Side-chain substitutions in a minibinder against an McjB-like protein

The target is a Campylobacterota protein containing a C-terminal domain of the kind found in McjB, the microcin J25-processing protein. Its site combines helices, strands and loops into a hydrophobic patch with a polar rim.

Target sequence: MIQKFKKFTKLSSEEKKLFMEAYYTLGKMRAAILTVSFKRLTRSLEHVAKKKELVKLGEEEMKTAKMVGQAILRASAYTPWESACLAQSLTAQKMLQKRGIPGVFYLGAAKDEESKEKMKAHAWSQCGDAIITGAGGHEEFTVLSVFGWK

The starting design is a helical minibinder of 86 residues: SMQERREKIVRFLRQAIESLPEDDRAFVIGLLLRHIEENPSEDKELVRMILELFMEILDELERKGIQPVNVKELKEMVRRLMREVS

The predicted pose of the binder on its target:
């Protein structure tokens, strides 16, 4: 706890604001997944062809997108509930869409022949050429579907 | 054979969905149903088998009382798509 508090106090003002927003948004998305109808929650998402080229982002948009992703990663370590990759991807979508930064998130599956788990699912998000949430190990997953926001 | 390939795909999809926390399964099924609706497959038998899988998982979630309103909505979507592949 003390070490986590010291890390938070070293963040810039902008990073602290994004952390607090990400924390709140993770909680909202968790609650929404559990209580809001699927249609209502996904109204702003569009299905995207897997190989559709992503919108190129300017330098400032890319910087902001990466900061949002870091804020989500930091905040997810402190939530009292498990902030799984789906909640992180939806949180990225909400925060980035609010800022007018377009992107996509992926739903994928992978086979793990060396473990007792034979298939697993994962969600990750991307803006421009950067993976914003869910980066660790995402390369091993076969993309099942892609959803985008504007 | 083609049927063996379909059965393997359905088995892998079930495993992938069941690897998720129970509270996320219905939402992921919803996303996959949107994919099927928006990307009609030439393999109608595979789609029918996948829709049957989704109904089985949604029935299980319903019996456990997990997200009953959302599960009911998604079961209606499965039924509609099932009629369209018949």
């Amino acid at each position: 706890m003390i070490q986590k508090f010291k890390k938070f106090t070293k963040l810039s003002s902008e990073e602290k604001k994004l952390f607090m927003e990400a924390y709140y948004t993770l909680g909202k998305m968790r609650a929404a997944i559990l209580t809001v109808s699927f249609k209502r929650l996904t109204r702003s998402l569009e299905h995207v062809a897997k190989k559709k080229e992503l919108v190129k982002l300017g330098e400032e948009e890319m910087k902001t997108a990466k900061m949002v992703g870091q804020a989500i990663l930091r905040a997810s370590a402190y939530t009292p509930w498990e902030s799984a990759c789906l909640a992180q991807s939806l949180t990225a979508q909400k925060m980035l869409q609010k800022r007018g930064i377009p992107g996509v998130f992926y739903l994928g599956a992978a086979k793990d022949e060396e473990s007792k788990e034979k298939m697993k699912a994962h969600a990750w998000s991307q803006c421009g050429d950067a993976i914003i949430t869910g980066a660790g190990g995402h390369e091993e997953f076969t993309v099942l579907s892609v959803f985008g926001w504007k | 054979s083609m049927q063996e390939r379909r059965e393997k795909i359905v088995r892998f999809l079930r495993q992938a969905i069941e690897s998720l926390p129970e509270d996320d399964r219905a939402f992921v099924i919803g996303l996959l149903l949107r994919h099927i609706e928006e990307n009609p497959s030439e393999d109608k038998e595979l789609v029918r088998m996948i829709l049957e899988l989704f109904m089985e998982i949604l029935d299980e979630l319903e019996r456990k009382g997990i997200q009953p309103v959302n599960v009911k909505e998604l079961k209606e979507m499965v039924r509609r798509l099932m009629r369209e592949v018949s």

The binder's second helix lies across target residues F38, L86, F105, L107 and F147. Its first helix meets target K118 to A121, and its fourth sits beside target F38 and K39. All structures and binding effects here are computed, not observed. Each variant is made from, and compared with, the best design so far, called the working design.

1. What is the predicted consequence of G30→M/R34→Y for target engagement? Probably much weaker engagement. In helix 2, R34 lies against target F38 and F147 and hydrogen-bonds to the backbone of target T42 and L45. Tyrosine gives all this up and only grazes T42. Methionine gains contact with target F38, but binder L31 loses it. The lost arginine contacts are a plausible cause, though either substitution could contribute.

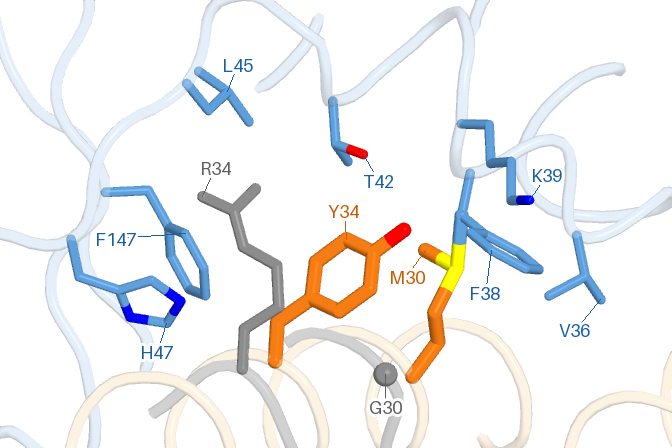
G30→M/R34→Y near target F38, T42, L45 and F147, with old side chains gray, new ones orange and target residues blue. Dashes in these pictures mark polar contacts in a single prediction; the text follows the consensus of the predictions, so the two can differ.

2. Should V28→I/G30→I go into affinity maturation? No; it is predicted to undermine binding severely. Both helix 2 positions start with only glancing contacts, V28 with target L86 and L107, and G30 with target F38. The variant cannot be placed reliably on the target, so crowding by the larger, branched side chains is only a guess.

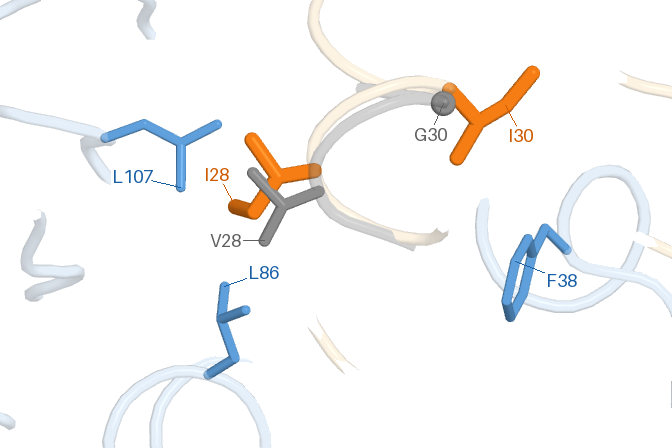
V28→I/G30→I with target F38, L86 and L107.

3. Is F27→K an improvement or a regression over the working design? A predicted regression. From helix 2, F27 nestles among target F38, L41, T42, L86 and L90. Lysine finds backbone hydrogen bonds at target I33 and V36 but leaves T42, L86 and L90. This largely hydrophobic pocket seems better served by a ring than by a charged chain.

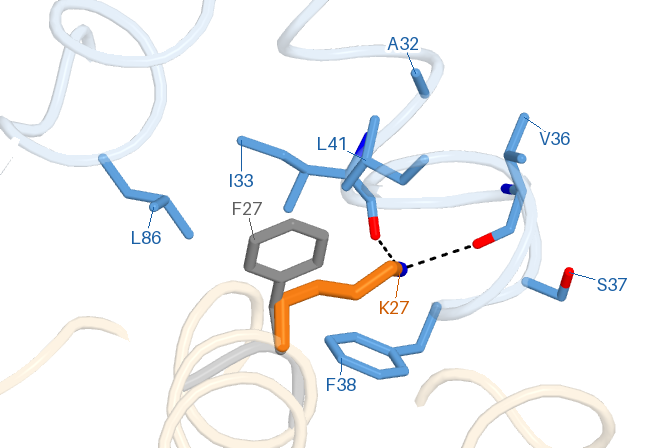
F27→K with target I33, V36, F38, L41 and L86.

4. What does H35→W/E38→Y do to the interaction? It is expected to loosen it. Late in helix 2, H35 hydrogen-bonds to target H47 and S145. Tryptophan trades those bonds for one to the backbone of target L144 and contact with K50 and V146, while tyrosine leans more fully on target H47 than E38 does. Histidine's polar fit may matter more than added surface, but neither substitution is tested alone.

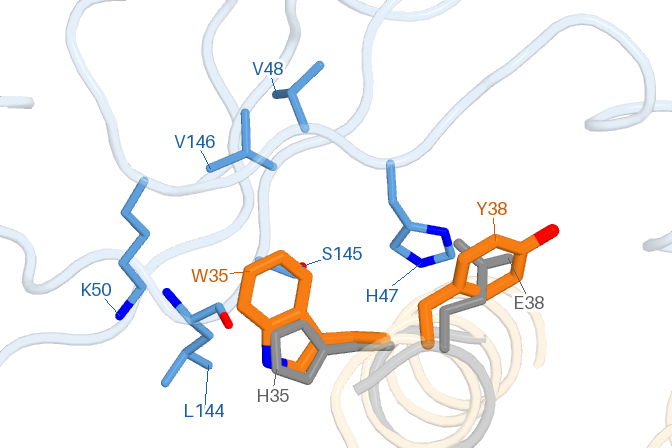
H35→W/E38→Y with target H47, K50, L144, S145 and V146.

5. How is L31→I predicted to affect engagement? Probably by weakening it. Both side chains reach from helix 2 to target F38, F105 and F147, and farther away binder E73 loses its bond to the target K39 backbone. The local contacts do not explain the result, though isoleucine's β-branch generally suits a helix less well.

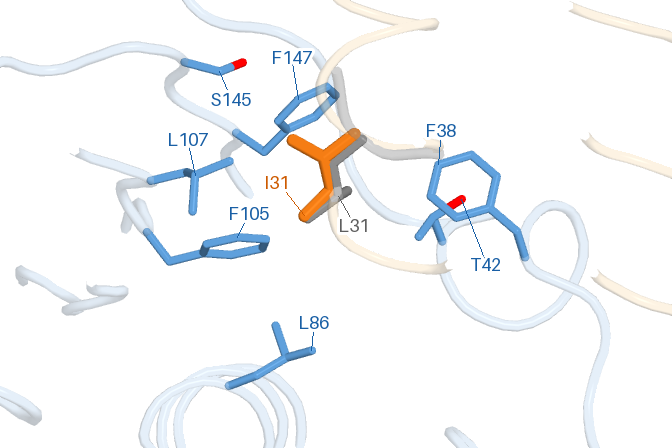
L31→I with target F38, F105 and F147.

6. Should F12→W/G30→M be carried forward? No; modelled binding suffers. In helix 1, tryptophan rests on target M119 just as phenylalanine does. Methionine reaches target F38 and T42, while binder L31 and R34 both lose F38. It may be displacing its neighbours, although the tryptophan could share the blame.

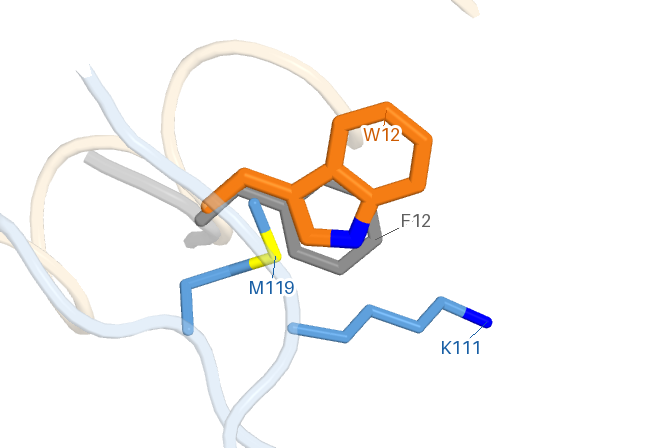
F12→W with target K111 and M119.

7. Does L13→W improve on the working design or fall behind it? It falls behind in predicted binding. L13, in helix 1, only brushes target L144, and tryptophan makes no lasting contact with the target. The contacts offer little explanation; the large ring might disturb the binder's own packing.

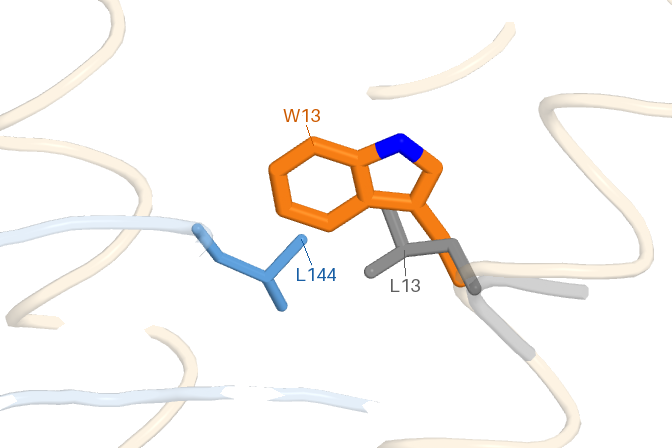
L13→W with target L144.

8. What does E73→L do to the interaction? It loosens it in the model. E73, in helix 4, lies along target K39 and hydrogen-bonds to the backbone of F38 and K39. A leucine side chain cannot make those bonds and merely skims target S37, suggesting that this spot needs a hydrogen-bond acceptor.

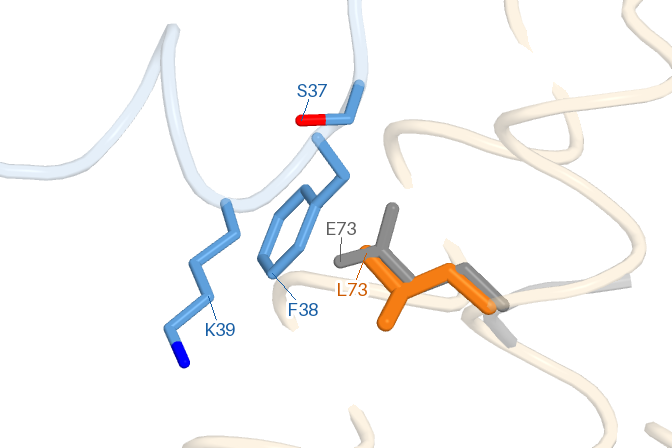
E73→L with target S37, F38 and K39.

9. What is the expected effect of L32→W on engagement? Probably much weaker engagement. In helix 2, L32 sits against target L107. Tryptophan keeps that contact, adds target L144 and bonds to S145, but binder R34 loses its packing against target F147, as does binder H35 against S145. The bulk appears to unseat the neighbouring side chains.

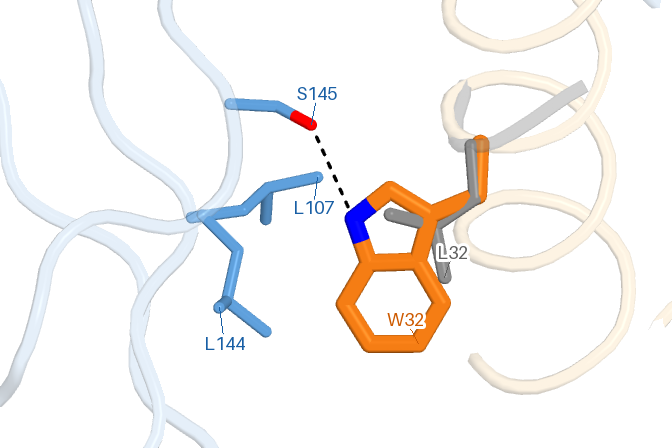
L32→W with target L107, L144 and S145.

10. Does S19→Q belong in affinity maturation? No; it is computed to weaken binding. Either side chain at this helix 1 position touches target K120 and hydrogen-bonds to the backbone of A121. The unchanged contacts leave the loss unexplained, though a longer, more flexible chain may cost more to hold in place.

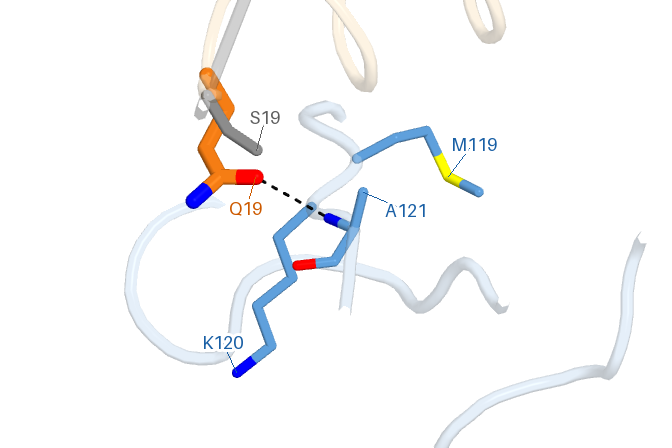
S19→Q with target M119, K120 and A121.

11. Is L20→Y/L31→E an improvement or a regression? A large predicted regression. In the working design, loop residue L20 meets target A121, and L31 sits among target F38, F105 and F147. No dependable binding arrangement emerges for the variant. Burying a carboxylate among those rings is probably costly, but the tyrosine's part is unknown.

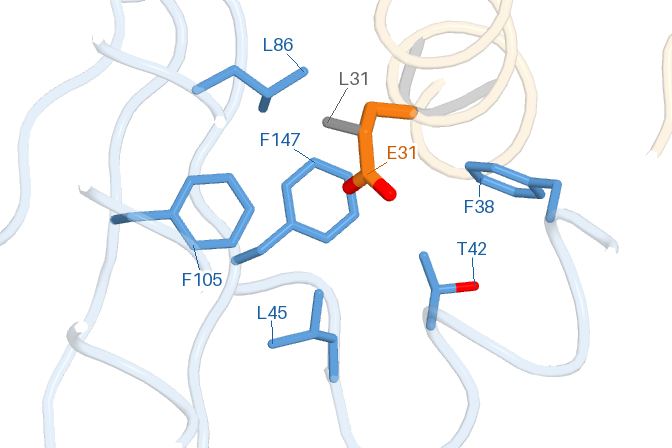
L31→E, with the variant laid onto the working design's pose, near target F38, F105 and F147.

12. What does V28→L do to the interaction? Nothing notable; it is predicted to hold. Valine's faint contacts with target L86 and L107 give way to a firmer one with L107. The position seems to tolerate a slightly longer aliphatic chain without benefit, and the working design keeps valine.

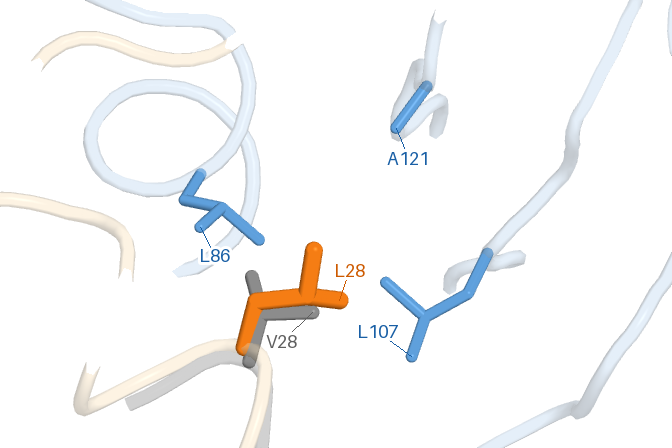
V28→L with target L86, L107 and A121.

13. What is predicted for engagement with Q15→Y/E73→T? Probably weaker engagement. In helix 1, Q15 contacts target K118 and M119, whereas tyrosine keeps only M119. Threonine, apparently too short to replace E73, loses the backbone bonds to target F38 and K39. Both substitutions shed contacts, so either could be responsible.

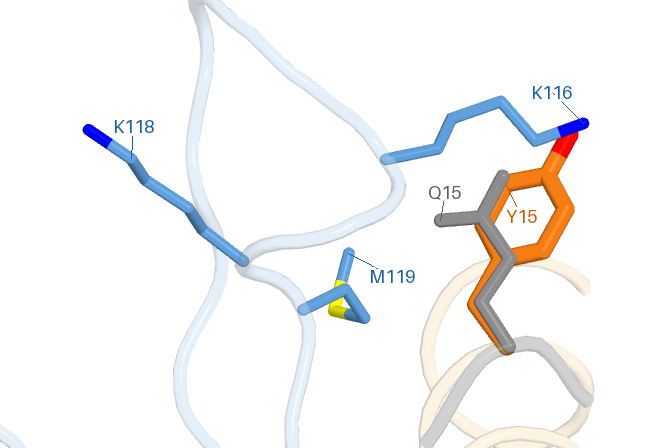
Q15→Y with target K118 and M119.

14. Should G30→N/R34→Q be kept? No; it is expected to undermine binding. Glutamine hydrogen-bonds to target T42 but lacks arginine's contact with F38 and F147. Asparagine settles against target F38, and binder L31 again loses that ring. As in variant 1, poorer cover of the aromatic patch may be the cost, with the two effects inseparable.

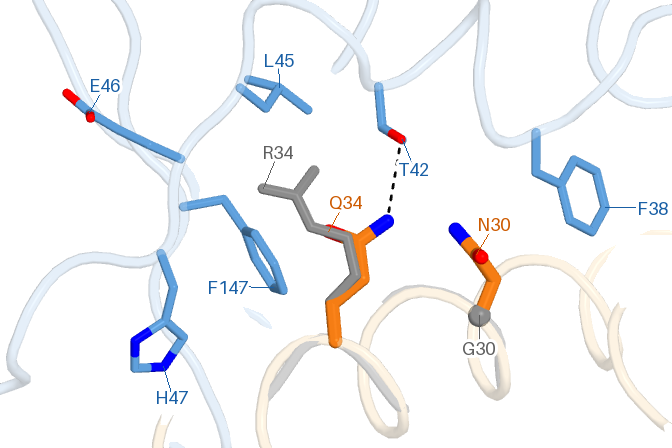
G30→N/R34→Q with target F38, T42, L45 and F147.

15. Is E73→H a step forward or back for binding? A step back, by prediction. Histidine only grazes target S37, and glutamate's bonds to the F38 and K39 backbone disappear. Polarity alone seems insufficient: leucine, threonine and histidine all lack the flexible reach and charge of glutamate.

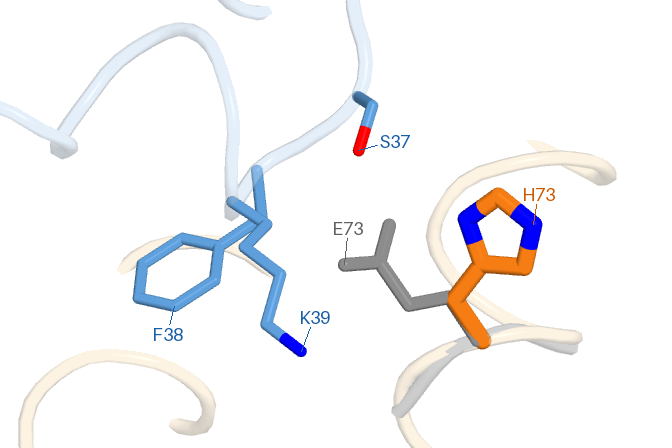
E73→H with target S37, F38 and K39.

16. What does D23→L/L31→Y do to the interaction? It loosens the modelled interaction. Early in helix 2, leucine keeps D23's contact with target L34 but forfeits its salt bridge to target R30. Tyrosine reaches beyond L31's partners to target T42, L45, L86 and L107, while binder F27 loses target T42 and L90. The missing charge, crowding in the pocket or both may outweigh the new contacts.

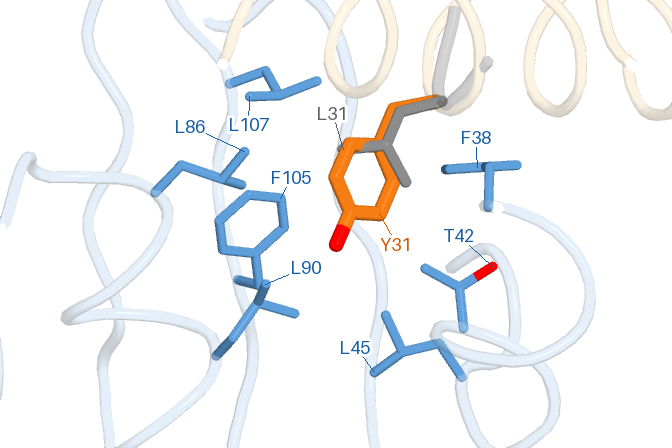
L31→Y with target F38, T42, L45, L86, F105 and L107.

17. What is the predicted consequence of N39→E/N70→Q? Probably stronger engagement. In the loop after helix 2, glutamate replaces N39's hydrogen bond to target H47 with a packing contact. In helix 4, N70 bonds to the target F38 backbone, whereas the longer glutamine bonds to that of V36 and lies against V36 and S37. Binder Q67 also gains a bond to target I33, but so it does in several weaker variants. A closer fit to the target loop may help, though neither substitution can take sole credit. Both enter the working design.

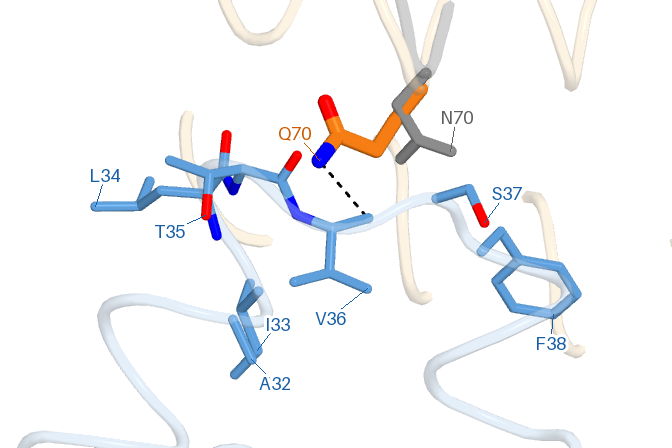
N70→Q with target I33, V36, S37 and F38.

18. Should R34→W go into affinity maturation? Yes; it is predicted to boost binding over the updated working design, and it is kept. Tryptophan gives up arginine's backbone hydrogen bonds but retains target F38 and F147 and spreads across T42, L45, E46 and H47. Tyrosine and glutamine, each tried with a second substitution, lose both phenylalanines. Covering this patch therefore seems more important than bonding to its backbone.

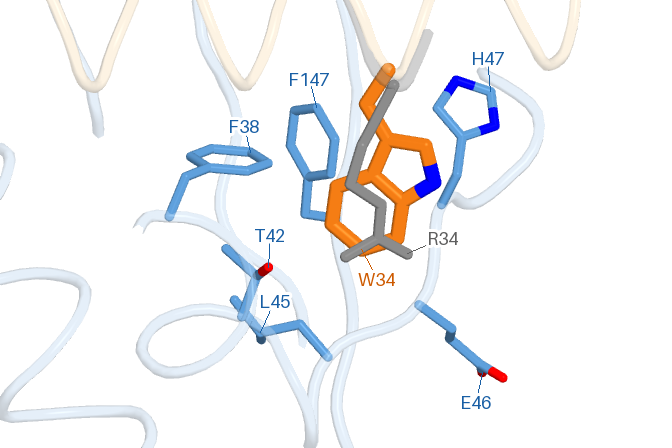
R34→W with target F38, T42, L45, E46, H47 and F147.

The best design overall carries R34→W/N39→E/N70→Q. Its interface is modelled with confidence, and it is predicted to bind far better than the start.

Final sequence: SMQERREKIVRFLRQAIESLPEDDRAFVIGLLLWHIEEEPSEDKELVRMILELFMEILDELERKGIQPVQVKELKEMVRRLMREVS

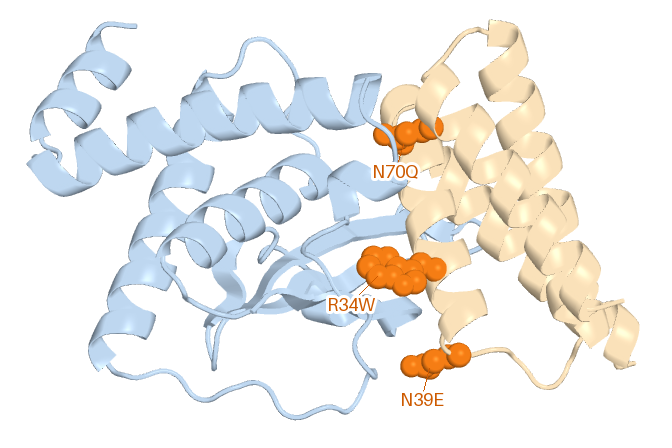
The final complex, with the target pale blue, the binder pale orange and the R34→W/N39→E/N70→Q side chains as orange spheres.

The predictions favor a binder whose second helix covers the target's hydrophobic patch with closely fitted side chains: phenylalanine at 27, leucines at 31 and 32, and tryptophan at 34 spanning target F38 to F147. At the rim, they favor hydrogen bonds to the target backbone from a small serine at 19 and a glutamate at 73. Paired substitutions give less direct support to binder E39 and Q70, to D23 opposite target R30, and to H35 between target H47 and S145.

They argue against charge at binder positions 27 and probably 31, β-branching at 31, and tryptophan at 13 or 32. Glycine looks safest at 30, although it is never replaced alone. Added bulk is expected to help where it covers more of the target while leaving neighbouring contacts intact.